Q: The target is cytochrome c oxidase assembly factor 6 homolog, from Neoptera: MAVPDKERRQKCWDARDAYWKCLDDGSGERDQREDACKQLKQLLSDSCPPVWVKHFDRRYDYLKYKEKIEKHGYEQPHGVNSQM

The starting binder is a nanobody: QVQLQESGGGLVQAGGSLRLSCAASGSDVSRYSVTWYRQAPGKQREWVATMLSSGTTSYASSVEGRFTLSRDNAKNTVYLQMNSLKPEDTAVYYCNLLEKRRHYWGQGTQVTVSS

Modelled complex:
């Protein structure tokens, strides 16, 4: 009997979150952090459809970029424009 | 709200074994991904092993084949069995529970492996 899609999706999302947490806790450049977390990356790849894994990698990078901008949004080269 | 207590650390000779415990209260440990980290003096915190809420495990290359995670839901506890210990395993070991962006840490337990 096949495993329900809901359970497979939850395992995939949990693996993603564990991998992203490992990347967040690591030091150095993305490549070095990815190598340190490579076993969790493998777990993610084993738990999720390949297309989702590719999407999650892009999503992680986007969220980190967005987080950086939100923390420095008023400190960017053009300064704060929200109240100008 | 969720509290964690690590235990089972100590001094052991190289080649020996220890079993660390991460006991949770305030929520069922099975709801979380449980991760062990370790930090040696002067070094950055290092990922050691993770058990997803599903029970699936993953290990760092440096400990694969020597360390084993297990979970006892009746005792609300996750264990890290550490075999064939080496001096480089010396560190404070921390347990972490993760559900999405929420995480809880214990206070750590010292493991010292003498040569």
């Amino acid at each position: 009997m096949a495993v329900p899609d809901k359970e497979r999706r939850q395992k995939c999302w949990d693996a993603r979150d564990a991998y992203w947490k490992c990347l967040d806790d690591g030091s150095g450049e993305r490549d070095q952090r990815e190598d340190a977390c490579k076993q969790l990356k493998q777990l993610l790849s084993d738990s999720c459809p390949p297309v989702w894994v590719k999407h999650f990698d892009r999503r992680y990078d986007y969220l980190k970029y967005k987080e950086k901008i939100e923390k420095h949004g008023y400190e960017q080269p053009h300064g704060v424009n929200s109240q100008m | 709200q969720v509290q964690l207590q690590e235990s089972g650390g100590g001094l052991v000779q190289a080649g020996g074994s220890l079993r660390l415990s991460c006991a949770a209260s305030g929520s069922d440990v099975s709801r979380y991904s449980v991760t062990w980290y370790r930090q040696a003096p002067g070094k950055q915190r290092e990922w050691v092993a993770t058990m997803l809420s599903s029970g699936t495990t993953s290990y760092a290359s440096s400990v694969e084949g020597r360390f084993t995670l297990s979970r006892d839901n009746a005792k609300n506890t996750v264990y890290l069995q550490m075999n064939s210990l080496k001096p480089e395993d010396t560190a404070v070991y921390y347990c972490n529970l993760l559900e999405k962006r929420r995480h809880y840490w214990g206070q750590g337990t010292q493991v010292t492996v003498s040569s």

Where do they meet?

A: On a mostly helical patch of the target. Binder Trp47, Thr50, Leu52 and Ser58 cover the area around target Leu40 and Leu43. Nearby lie the target's charged Lys11, Asp14, Asp17, Lys21 and Asp25. Numbering is sequential along each chain, with no antibody scheme. All structures and binding effects here are predicted, not measured.

Q: Each trial edits the best binder so far, the reference. The first changes serine 33 to arginine, serine 54 to proline and lysine 100 to glycine. The originals graze target Asp14, Lys11 and Asp17, respectively. Is that a predicted improvement?

A: No, a large step backward, with no reliable binding pose. Proline and glycine may disturb the loops, but no single edit can be blamed.

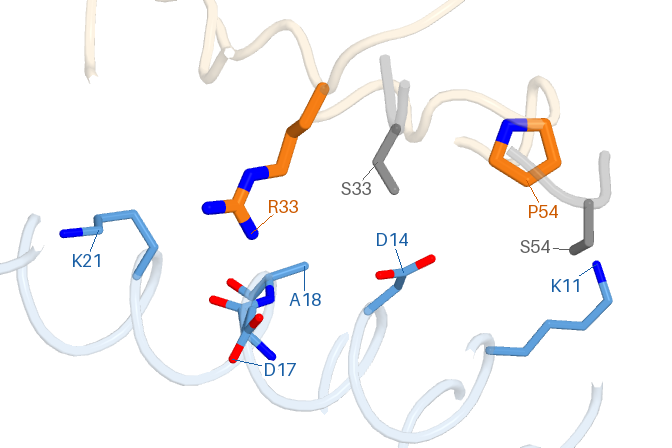
Serine 33 to arginine and serine 54 to proline near target Lys11 and Asp14, with old side chains gray, new ones orange and target residues blue. Throughout, dashed lines are the polar contacts of just the one model drawn; the description keeps to bonds found in a majority of the models.

Q: Ser33 skims target Asp14, Leu52 rests against target Asp14, Ala15 and Leu43, and Thr56 hydrogen-bonds to target Lys11. Gain, loss or no change from serine 33 to asparagine, leucine 52 to phenylalanine and threonine 56 to histidine?

A: A large predicted loss, and the binder's placement becomes uncertain. The rings may not fit where leucine and threonine sit.

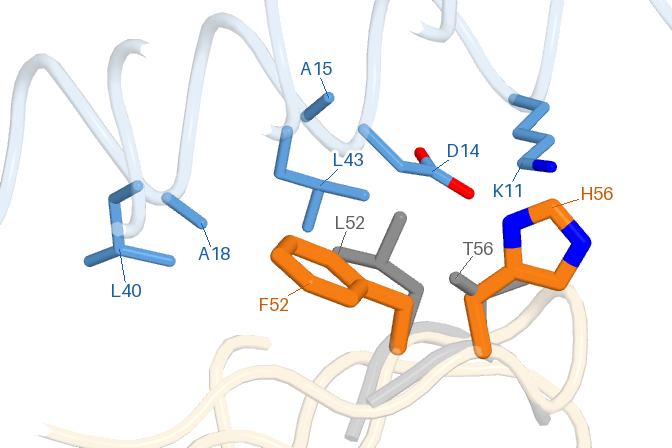
Leucine 52 to phenylalanine and threonine 56 to histidine, overlaid on the reference pose near target Lys11 and Leu43.

Q: What's the verdict on serine 33 to glycine, leucine 52 to arginine and serine 54 to arginine, in that same region by target Lys11 and Asp14?

A: Unfavourable, with far weaker predicted binding and no dependable pose. Arginine 52 probably puts charge where nonpolar packing is needed.

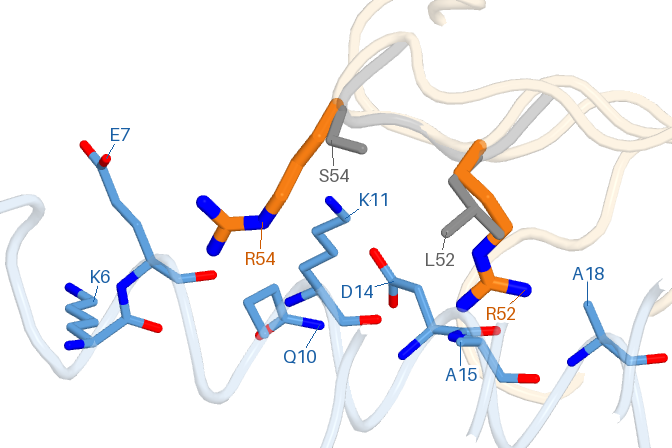
Leucine 52 and serine 54 to arginine, overlaid on the reference pose near target Lys11, Asp14 and Ala15.

Q: In the CDR3 loop, Leu98 lies against target Asp17 and Lys21. Is leucine 98 to arginine predicted to improve on the reference?

A: No, it is a big step backward, leaving no convincing pose. Arginine could pair with Asp17, but its bulk and charge may be unwelcome beside Lys21.

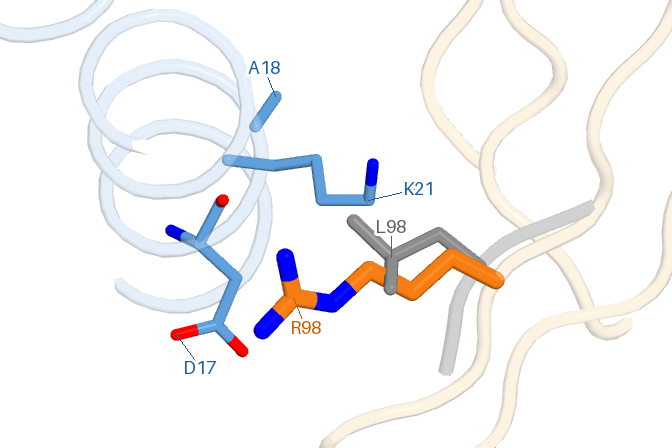
Leucine 98 to arginine, overlaid on the reference pose near target Asp17 and Lys21.

Q: Ser33 and Tyr59 lightly touch target Asp14 and Gln39, respectively, and His103 leans on target Lys21. Gain, loss or no change from serine 33 to aspartate, tyrosine 59 to aspartate and histidine 103 to tyrosine?

A: A heavy predicted loss, without a trustworthy pose. Repulsion between binder Asp33 and target Asp14 is one possible cause.

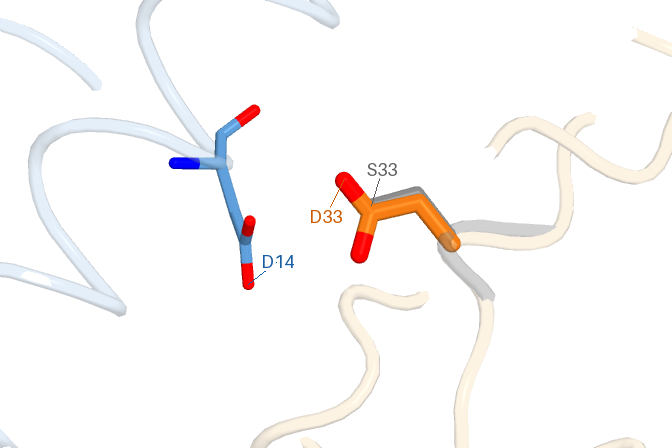
Serine 33 to aspartate, overlaid on the reference pose near target Asp14.

Q: Back beside target Asp17 and Lys21, what's the verdict on leucine 98 to lysine?

A: Unfavourable, with weaker predicted binding. Lysine forms a salt bridge with Asp17 but loses the packing against Lys21. Binder Tyr37 now meets Lys21, while binder Arg45 brings a like charge close to it. Binder Thr50 and Ser61 also lose their contacts with target Leu40 and Gln39. The salt bridge apparently cannot repay these costs.

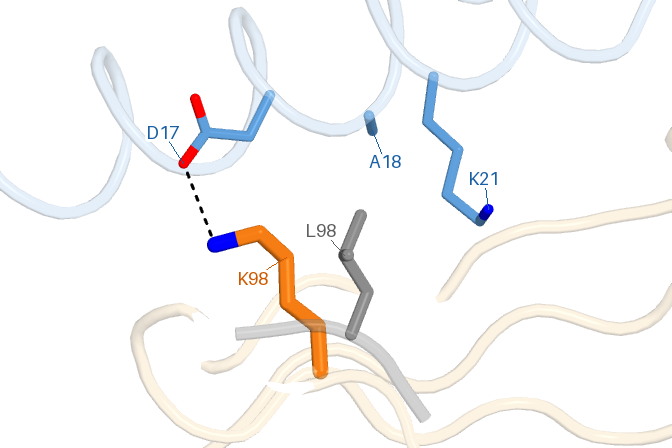
Leucine 98 to lysine near target Asp17, Ala18 and Lys21.

Q: Take serine 33 to phenylalanine, leucine 52 to tyrosine and tyrosine 59 to leucine. Of the originals, only Leu52 packs closely, against target Asp14, Ala15 and Leu43. Is an improvement expected?

A: No, a major step backward, with no clear pose. Aromatic rings at 33 and 52 may crowd the target helix.

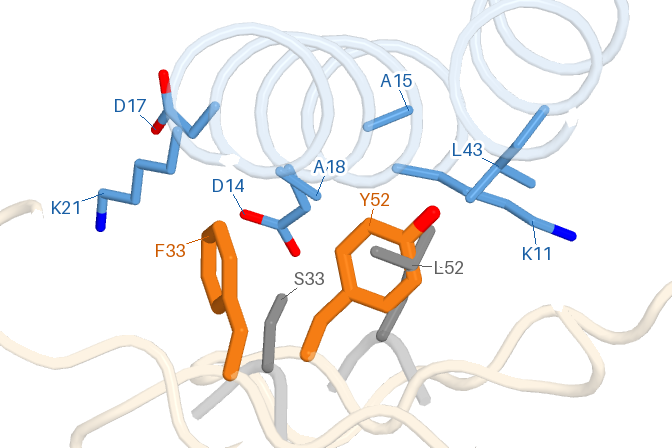
Leucine 52 to tyrosine and serine 33 to phenylalanine near target Asp14, Ala15 and Leu43.

Q: Gain, loss or no change from tyrosine 59 to arginine, where CDR2 just brushes target Gln39?

A: A predicted loss. Arginine makes the same marginal contact, but binder Leu98 stops packing against target Lys21, and binder Arg45 approaches that lysine's like charge. The harm may therefore be indirect.

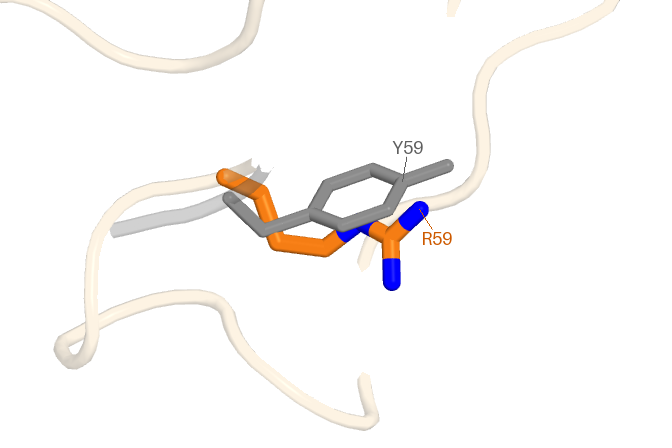
Tyrosine 59 to arginine, with no target residue close enough to draw.

Q: What's the verdict on serine 33 to lysine, threonine 56 to glutamine and histidine 103 to tryptophan? The originals meet target Asp14, Lys11 and Lys21, respectively.

A: Strongly unfavourable in the prediction, with no credible pose. Every replacement is larger, so crowding is plausible.

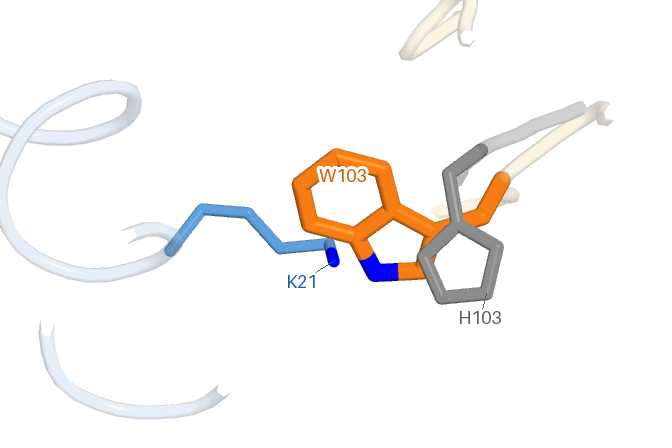
Histidine 103 to tryptophan, overlaid on the reference pose near target Lys21.

Q: Thr50 sits against target Leu40, while Ser54 and Thr56 face target Lys11. Is changing threonine 50, serine 54 and threonine 56 all to aspartate a predicted improvement?

A: No, a large step backward, and no reliable pose emerges. Burying a charge against Leu40 may outweigh any attraction to Lys11.

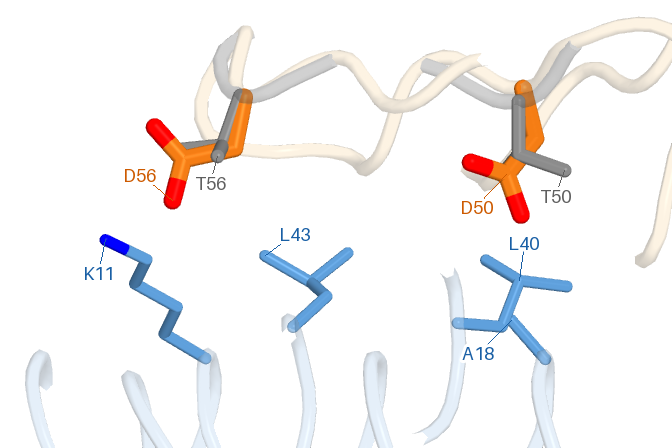
Threonines 50 and 56 to aspartate, overlaid on the reference pose near target Lys11 and Leu40.

Q: Ser58 hydrogen-bonds to the target's Gln39 backbone and touches its Leu43. Thr56 bonds to target Lys11, and Lys100 grazes target Asp17. Gain, loss or no change from threonine 56 to serine, serine 58 to asparagine and lysine 100 to serine?

A: A large predicted loss, with the pose unresolved. Asparagine may be too big and polar beside Leu43, and serine may offer Lys11 less packing.

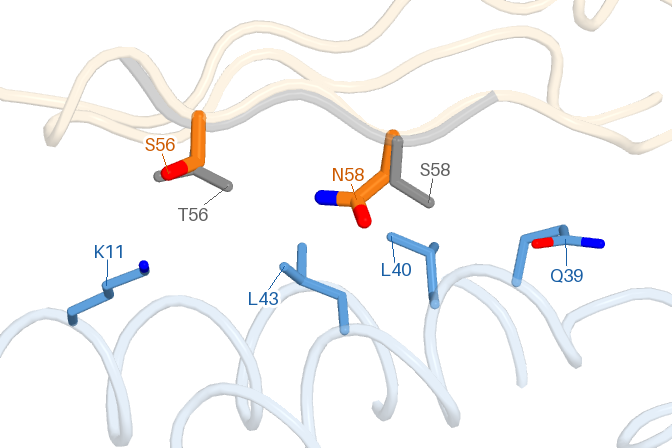
Serine 58 to asparagine and threonine 56 to serine, overlaid on the reference pose near target Lys11, Gln39 and Leu43.

Q: What's the verdict on serine 33 to glycine, serine 58 to threonine and leucine 98 to tyrosine? Their target neighbours include Asp14, Leu43 and Lys21, respectively.

A: Unfavourable, with much weaker expected binding and no dependable placement. Added bulk at 58 or 98 could be responsible, as could a looser CDR1 loop.

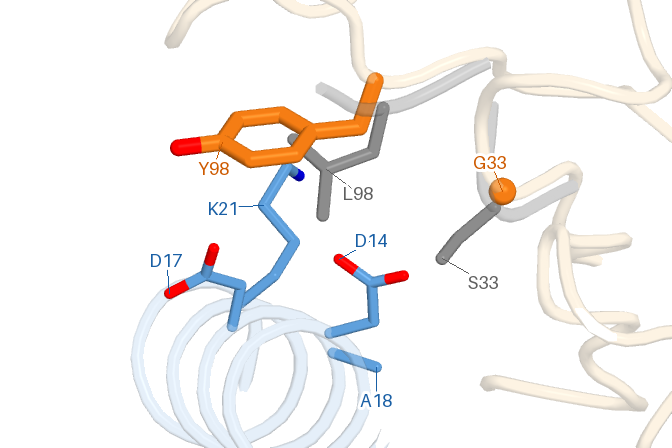
Leucine 98 to tyrosine and serine 33 to glycine, overlaid on the reference pose near target Asp14, Asp17 and Lys21.

Q: Consider leucine 52 to tyrosine, threonine 56 to aspartate and tyrosine 59 to threonine, where CDR2 meets target Ala15, Lys11 and Gln39. Is that predicted to beat the reference?

A: No, it falls far behind, without a convincing pose. Losing Leu52's fit is a possible reason. The starting design remains the reference.

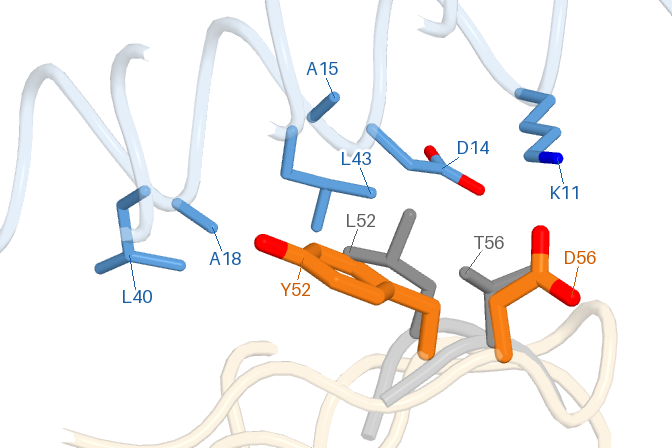
Leucine 52 to tyrosine and threonine 56 to aspartate, overlaid on the reference pose near target Lys11, Ala15 and Leu43.

Q: Gain, loss or no change from serine 33 to threonine, threonine 50 to valine and serine 58 to alanine? On the target, Ser33 skims Asp14, Thr50 meets Leu40, and Ser58 contacts Leu43 and the Gln39 backbone.

A: A predicted gain, so all three edits enter the reference. Thr33 still skims Asp14, Val50 rests on Leu40, and Ala58 keeps the Leu43 contact without the backbone bond. Binder Tyr37 and Ser61 lose hydrogen bonds to target Asp25 and Gln39, and binder Leu98 parts from target Lys21. A better nonpolar match to the target leucines probably compensates, though no edit can be credited alone.

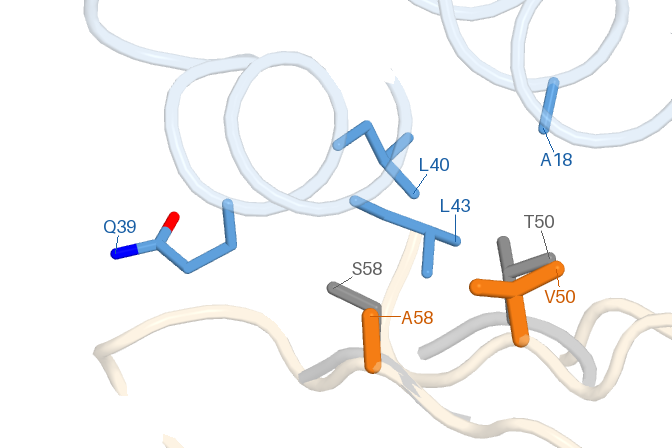
Serine 58 to alanine and threonine 50 to valine near target Gln39, Leu40 and Leu43.

Q: Leu52 still packs against target Asp14, Ala15 and Leu43, while Ser54 and Leu98 only graze target Lys11 and Asp17. What's the verdict on leucine 52 to methionine, serine 54 to arginine and leucine 98 to phenylalanine?

A: Unfavourable, with far weaker predicted binding and an uncertain pose. Leucine's shape may matter, or arginine may repel Lys11.

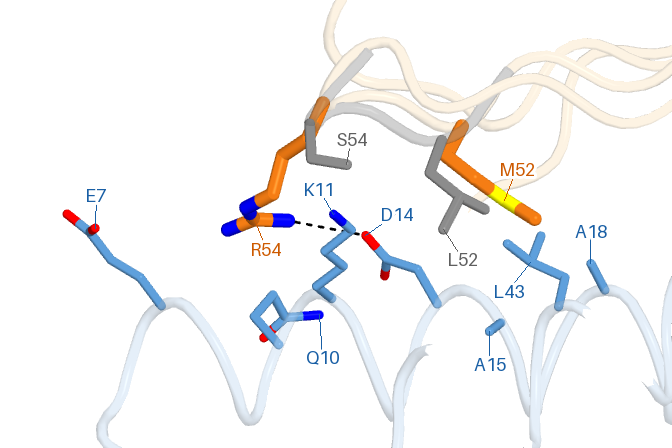
Leucine 52 to methionine and serine 54 to arginine near target Lys11, Asp14 and Leu43.

Q: His103 lies against target Lys21. Is histidine 103 to asparagine predicted to improve on the reference?

A: Yes, an improvement, and it is kept. Asparagine retains that contact, binder Tyr37 gains hydrogen bonds to target Lys21 and Asp25, and binder Leu98 settles against target Asp17. The smaller side chain may let its neighbours fit better.

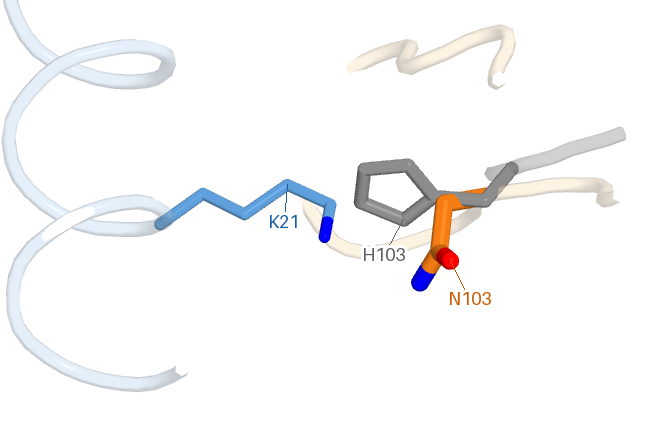
Histidine 103 to asparagine beside target Lys21.

Q: Which design is best overall?

A: The one carrying Thr33, Val50, Ala58 and Asn103: QVQLQESGGGLVQAGGSLRLSCAASGSDVSRYTVTWYRQAPGKQREWVAVMLSSGTTAYASSVEGRFTLSRDNAKNTVYLQMNSLKPEDTAVYYCNLLEKRRNYWGQGTQVTVSS

It is predicted to bind far better than the start, with moderate confidence in the modelled interface.

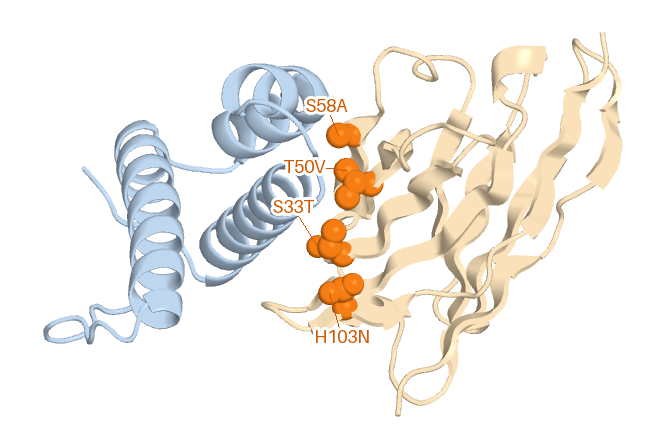
The final complex, target pale blue and binder pale orange, with side chains that differ from the start as orange spheres.

Q: What does this target want from a binder?

A: The predictions favour nonpolar cover for target Leu40 and Leu43: binder Trp47 and Leu52, with compact Val50 and Ala58. Around these, they favour neutral hydrogen-bonding groups, with binder Tyr37 reaching target Lys21 and Asp25, Gln44 reaching target Ser27, and Ser53 reaching target Asp14. Modest, uncharged side chains suit the target lysines: binder Thr56 against Lys11, and binder Leu98 and Asn103 against Lys21.

They disfavour positive charge at binder position 98, even with a salt bridge, and arginine at 59. Replacing Leu52, adding large rings at 33, 98 or 103, and loading CDR2 with aspartates also look risky, though that evidence comes only from combined edits.